# Nanobody designs against ribosomal protein bS20

The target is small ribosomal subunit protein bS20 from Candidatus Glassbacteria.

Target sequence: MAIVKSAIKRHKTSLIRNQRNRKRRSTMRTQIKNLRKLTDYESASKLLPEVISDIDKSAKARLIHKGTADRLKSRLSQFVERLRAGAKA

Starting nanobody, numbered sequentially like the target: QVQLVESGGGLVQAGGSLRLSCAASESIDNIFRMGWFRQAPGPEREFVATIRWDIGSTYYRNSVKGRFTISRDNAKNTVYLQMNNMKPEDTAVYYCAAASGPGGFDESDYDYWGQGTQVTVSS

Co-folded model of the target and the binder:
């Protein structure tokens, strides 16, 4: 009985973790999409820290490699800076 | 079954202030954002302000920026809208809303809605 309960607990914990991982990935992807839709620097610069936080959470959970996360944050930061330059032009 | 209960609406003179409150009836474990929309006479509900529940990031419609402040009290499951320097064009039914997923600038992103509270700004 104890062995069966232990296996049931481990299975439930795995299901909960898998659901959290799917949500975390989905949140990150949607937040990146939302950021890329913005065309004004002010809105984009306010959302960027939020998106960076979501990317970091995914990297900490090992849903993406740290190198991939760093490149993605760099590309999004460059995107936001281009909006600043475009607004001045 | 999250229920949102608004309070604080009413009549105010132009230049005056009102504070709206919106309390959730139960724990908000999966709420991503809470925010405020408003509807003047006409078909469209417009975005006013939203706050990301976990980190407190705030966003505002341009026409209310600097006059309205959204805030939250996680312990009370409550979001607030402080409305200062009110103008006749702020007259509307104000709706509290909560989103369980990412997004939160369009009304279609919100899963839960309050009943609305009337705010009237007289000249």

All structures and outcomes here are computed predictions, and none has been confirmed by experiment.

## Design 1: D to Y at position 54

What does an aromatic ring do at this position in the binder's CDR2?

Prediction: Computed affinity falls sharply. In the parent sequence, binder D54 forms a salt bridge with target K57. Uncharged tyrosine cannot replace that pairing, which may explain why the variant has no reliable binding arrangement.

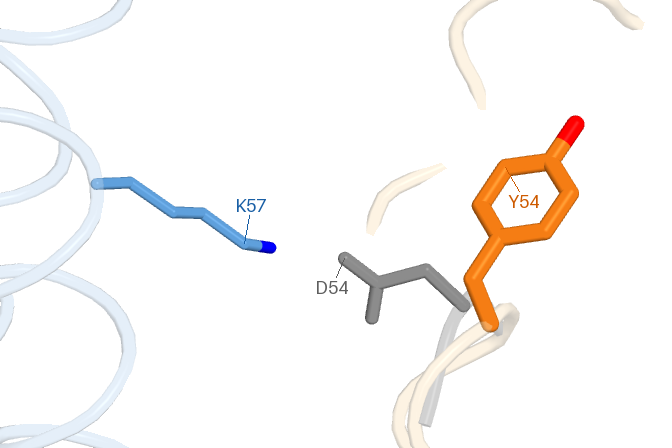
D to Y at position 54, overlaid on the parent pose near target K57, with the old side chain gray, the new one orange and target residues blue. Here and below, any dashes link polar atoms that lie close in one sampled model; the text goes by what most predictions agree on, which may be fewer bonds.

## Design 2: R to H at position 52

Can histidine stand in for this CDR2 arginine?

Prediction: The design scores far below the parent sequence. Binder R52 forms salt bridges with target E50 and D54, despite lying near the positive target K57. Shorter and mostly neutral, histidine probably cannot serve both acids, and the variant's placement is uncertain.

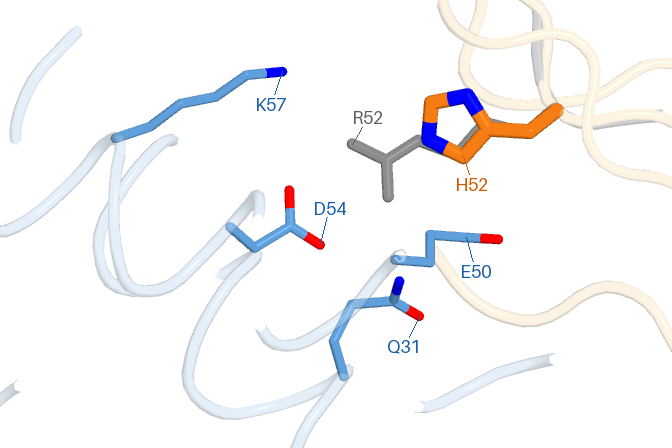
R to H at position 52, overlaid on the parent pose with target Q31, E50, D54 and K57.

## Design 3: I to A at position 55, Y to H at position 59

How do smaller side chains fare in CDR2?

Prediction: Predicted affinity falls. Binder I55 rests against target E50, while binder Y59 lies along target K46 and hydrogen-bonds to E50. Either shortening could remove useful contact, but the variant has no dependable pose to examine.

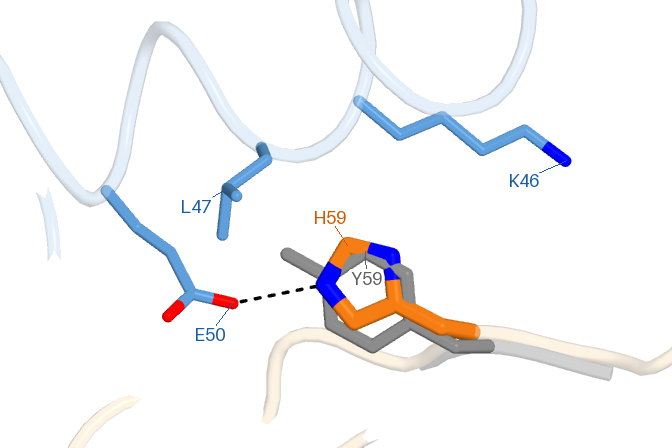
Y to H at position 59, with target K46, L47 and E50.

## Design 4: R to K at position 33, S to K at position 57

What follows from placing lysines in CDR1 and CDR2?

Prediction: A large drop in modelled affinity follows. Target E50 forms a salt bridge with binder R33 and touches binder S57. Lysines might seem suited to an acid, yet the variant does not dock convincingly, so geometry may matter as well as charge.

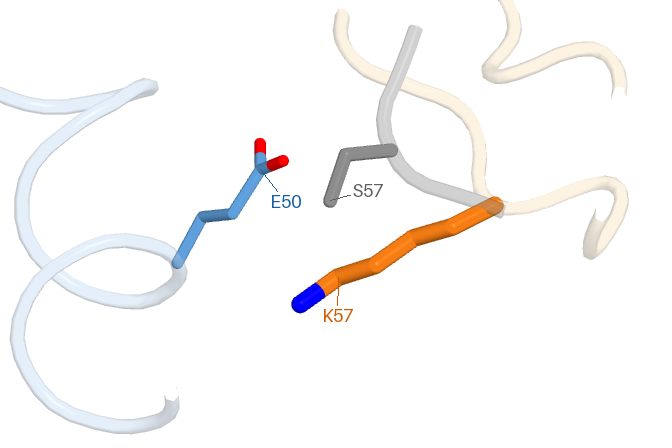
S to K at position 57, with target E50.

## Design 5: W to I at position 53

What happens when a branched side chain replaces this CDR2 tryptophan?

Prediction: Predicted affinity rises, and this becomes the parent sequence. Neither residue makes lasting contact with the target, but binder S57 gains a hydrogen bond to target E50. The benefit may be indirect, through a change in how the loop sits.

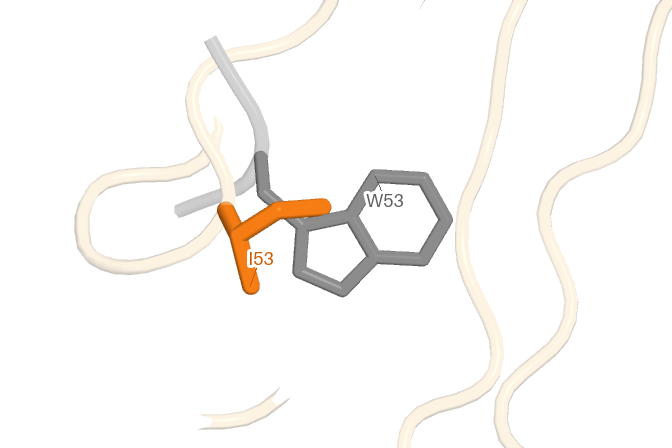
W to I at position 53, with no target residue near enough to draw.

## Design 6: R to L at position 52, I to F at position 55

How does a more hydrophobic CDR2 fare?

Prediction: It scores well below the parent sequence, with no trustworthy pose. Leucine cannot make binder R52's salt bridges to target E50 and D54, and phenylalanine adds bulk where binder I55 meets E50. The lost charge is a likely cause, though the two effects cannot be separated.

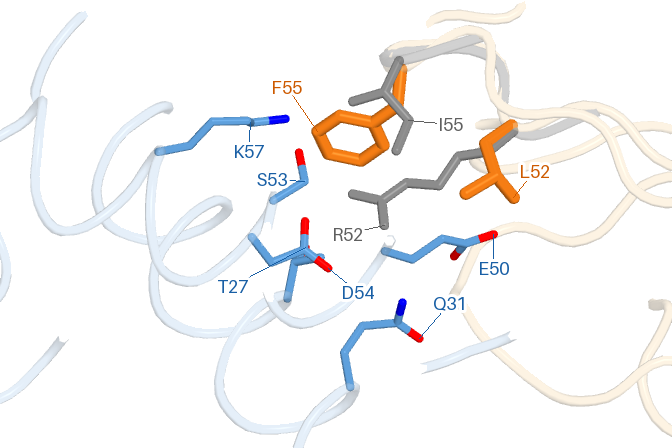
R to L at position 52 and I to F at position 55, overlaid on the parent pose with target E50, D54 and neighbors.

## Design 7: F to H at position 32

Can one ring replace another in CDR1?

Prediction: Computed affinity falls steeply. Binder F32 lies against target Q31, whereas the histidine variant finds no clear position. This spot may need the size and nonpolar character of a phenyl ring.

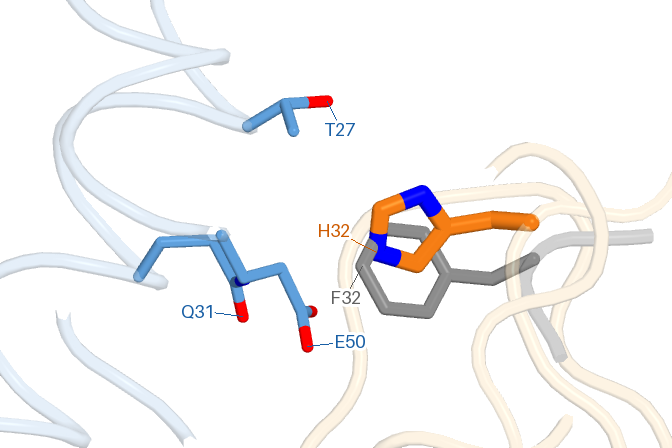
F to H at position 32, with target T27, Q31 and E50.

## Design 8: I to L at position 55, Y to R at position 59, G to N at position 104, F to L at position 105

What comes of changing CDR2 and CDR3 together?

Prediction: The design scores far below the parent sequence. There, binder Y59 hydrogen-bonds to target E50 and the K46 backbone, and binder F105 covers target K46 and L47. Binder I55 meets target E50, and binder G104 grazes target N34. Losing both rings may be costly, but the unresolved pose singles out no substitution.

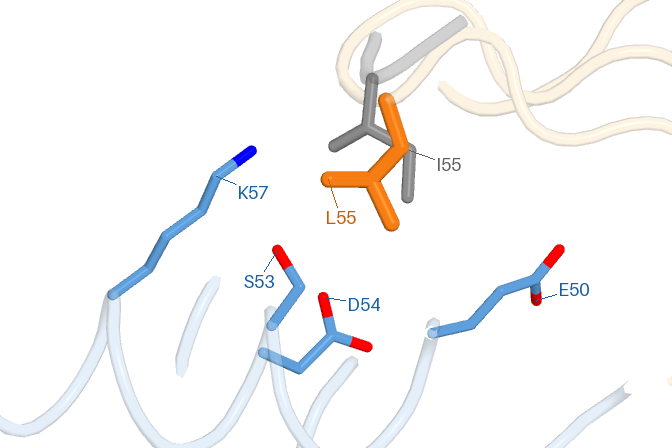
I to L at position 55, with target E50, S53, D54 and K57.

## Design 9: F to Y at position 32, P to H at position 102

How do polar rings fare in CDR1 and CDR3?

Prediction: Modelled affinity falls a long way, and docking becomes uncertain. Binder F32 and P102 sit against one target helix, at Q31 and at T27 and T30 respectively. The added hydroxyl or the loss of proline's rigidity could upset that fit.

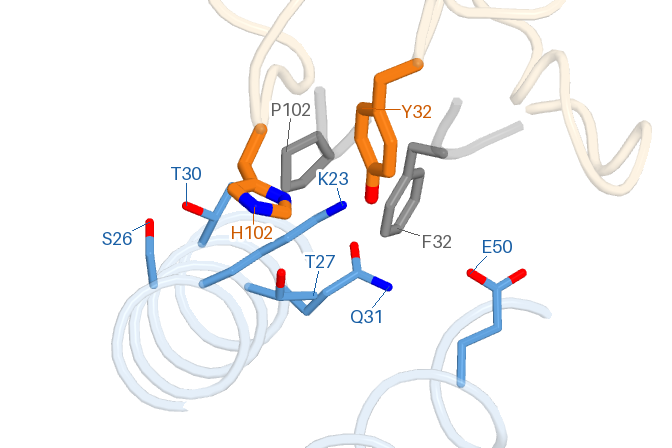
F to Y at position 32 and P to H at position 102, with target T27, T30, Q31 and neighbors.

## Design 10: F to D at position 32, S to D at position 57

What do aspartates do in CDR1 and CDR2?

Prediction: They bring a large fall in predicted affinity, with no reliable pose. One removes the ring beside target Q31. The other replaces the binder's hydrogen bond to target E50 with a negative charge that could repel it.

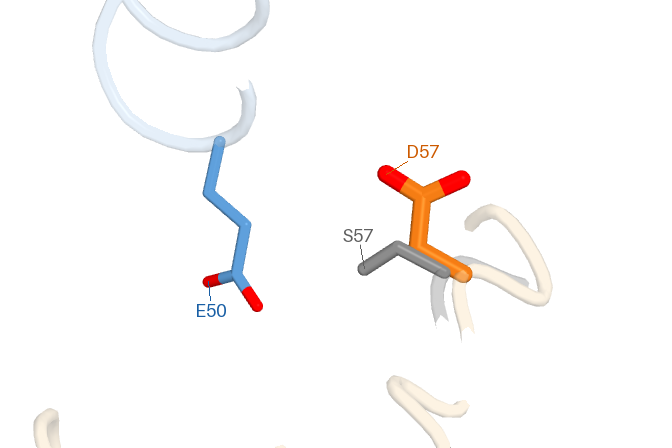
S to D at position 57, overlaid on the parent pose with target E50.

## Design 11: S to T at position 57, P to L at position 102

How does added bulk in CDR2 and CDR3 fare?

Prediction: This pair scores far below the parent sequence. Threonine retains the hydroxyl that binder S57 offers target E50, while leucine replaces the compact proline against target T27 and T30. Crowding or a looser loop might explain why no firm arrangement emerges.

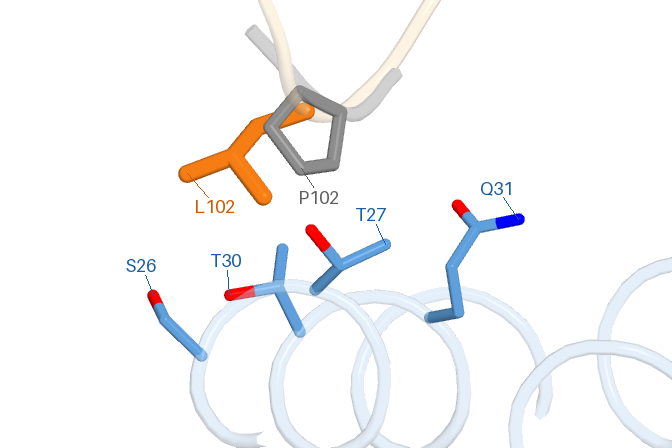
P to L at position 102, with target S26, T27, T30 and Q31.

## Design 12: I to L at position 55, S to G at position 57, Y to R at position 59, P to M at position 102

What is the effect of three CDR2 substitutions and one in CDR3?

Prediction: Expected affinity falls sharply. Binder I55, S57 and Y59 all contact target E50, and the substitutions remove both hydroxyls that bond to it. The proline against target T27 and T30 also goes. With the pose undetermined, each share of the loss is unknown.

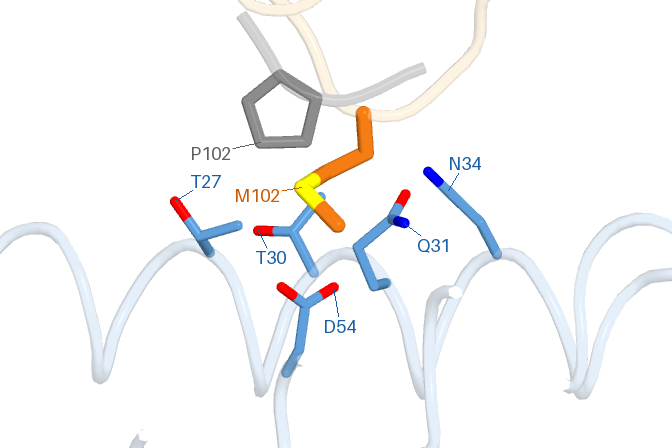
P to M at position 102, overlaid on the parent pose with target T27, T30, Q31, N34 and D54.

## Design 13: R to I at position 33, R to K at position 52, P to F at position 102, G to L at position 104

What happens when all three loops change?

Prediction: The result scores well below the parent sequence and lacks a credible pose. Isoleucine cannot keep binder R33's salt bridge to target E50, and lysine may not span target E50 and D54 as arginine does. CDR3 also gains bulk near target T27, T30 and N34, so the cause remains open.

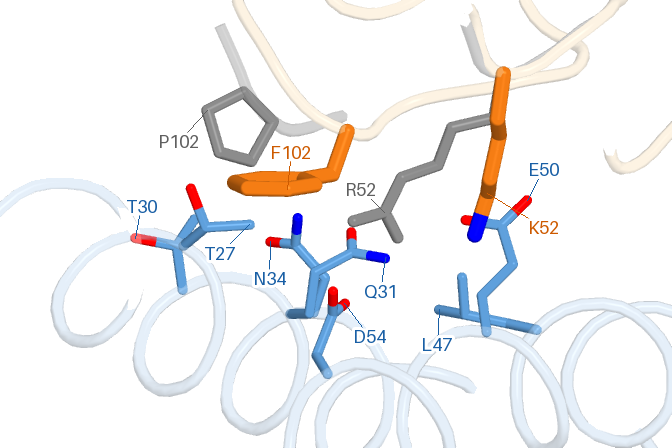
R to K at position 52 and P to F at position 102, overlaid on the parent pose with target T27, T30, E50, D54 and neighbors.

## Design 14: G to L at position 104, D to G at position 106

How does CDR3 respond to gaining one side chain and losing another?

Prediction: The design scores above the parent sequence and replaces it. Binder L104 settles against target N34, which glycine only brushes, while position 106 has no persistent target contact before or after. The added packing plausibly helps, but G106 may contribute, and design 13 shows that L104 alone is no guarantee.

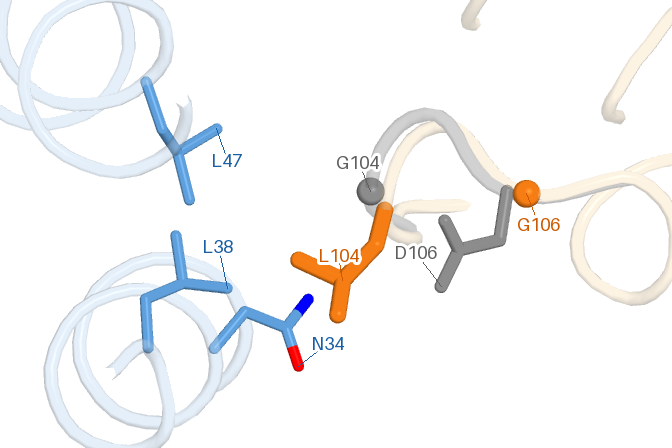
G to L at position 104 and D to G at position 106, with target N34, L38 and L47.

## Design 15: R to S at position 33, F to L at position 105

What do smaller residues do in CDR1 and CDR3?

Prediction: Predicted affinity falls steeply. The binder shifts, S33 loses the salt bridge to target E50, and L105 meets target L38 instead of L47. Binder R52 no longer rests on target E50, and binder D54 loses its bridge to target K57. New contacts from binder T58, Y59 and P102 to target K46, L47 and N34, respectively, apparently fail to compensate.

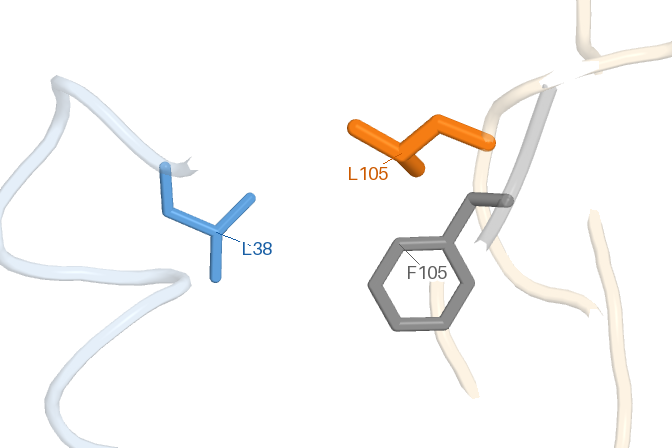
F to L at position 105, with the old binder overlaid on the new pose near target L38.

## Design 16: R to A at position 33

What does trimming this CDR1 arginine do by itself?

Prediction: Computed affinity drops far below that of the parent sequence, and the pose becomes unreliable. Alanine cannot form the salt bridge to target E50. Together with the other substitutions at this position, this suggests a need for arginine's charge and shape.

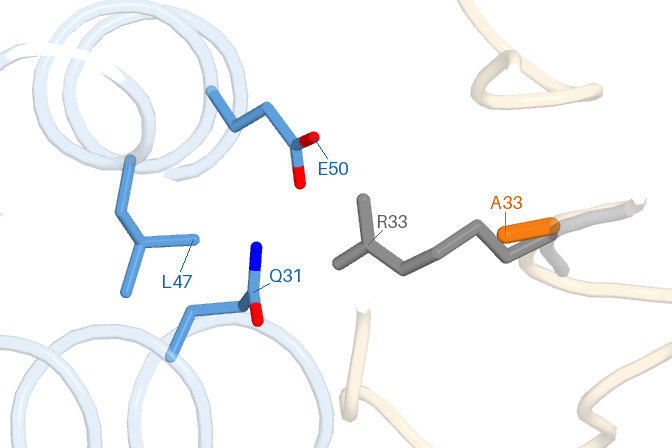
R to A at position 33, overlaid on the parent pose with target Q31, L47 and E50.

## Design 17: I to F at position 31, A to V at position 99, S to K at position 100, G to K at position 101

How do larger side chains fare in CDR1 and early CDR3?

Prediction: Modelled affinity rises, making this the parent sequence. None of these positions holds a consistent target contact before or after, and binder D54 now lies near the like-charged target D54. The contacts do not explain the gain.

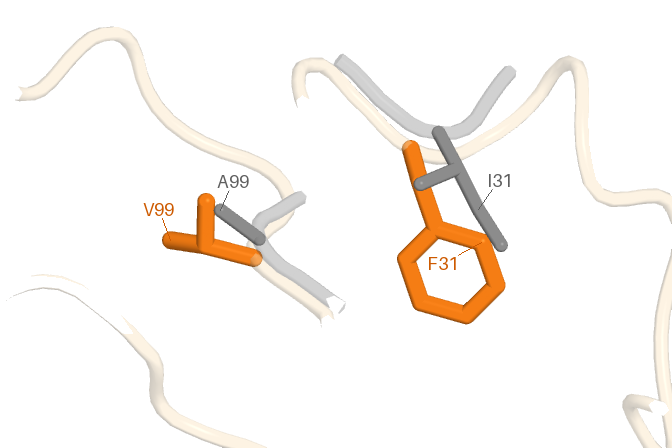
I to F at position 31 and A to V at position 99, with no target residue near enough to draw.

## Design 18: R to S at position 52, P to L at position 102

What follows from a smaller CDR2 residue and a larger CDR3 one?

Prediction: The design scores far below the parent sequence, without a dependable pose. Serine cannot make binder R52's salt bridges to target E50 and D54, and leucine replaces the proline now touching target T27, T30 and Q31. Either could account for the loss.

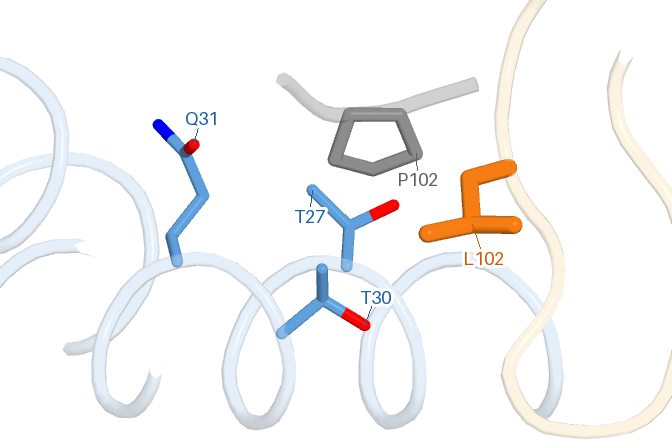
P to L at position 102, overlaid on the parent pose with target T27, T30 and Q31.

## The best design and what the predictions favor

Design 17 is the best overall and carries the substitutions of designs 5 and 14. It scores far above the starting nanobody, with moderate confidence in its modelled interface.

Final sequence: QVQLVESGGGLVQAGGSLRLSCAASESIDNFFRMGWFRQAPGPEREFVATIRIDIGSTYYRNSVKGRFTISRDNAKNTVYLQMNNMKPEDTAVYYCAAVKKPGLFGESDYDYWGQGTQVTVSS

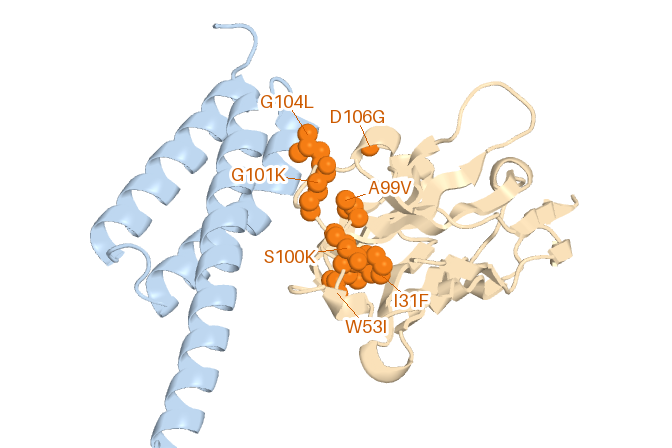
The final complex, with the target pale blue, the binder pale orange and side chains that differ from the start as orange spheres.

The predictions favor complementary charges along one target helix: binder R33 and R52 at target E50, R52 also at target D54, and binder D54 at target K57. They also favor the nonpolar ring of binder F32 against target Q31. Single substitutions support each of these four binder positions.

Around that core, they favor compact P102 against target T27, T30 and Q31, aliphatic I55 and L104 against target E50 and N34, and aromatic Y59 and F105 at target K46, with F105 also covering L47. This evidence is less direct, because these positions change only in combinations.

The predictions argue against replacing the core residues, even with similar ones, and against designs that remove P102 or put a charge at binder position 57. They favor keeping the established contacts and varying nearby loop positions that have little or no contact with the target.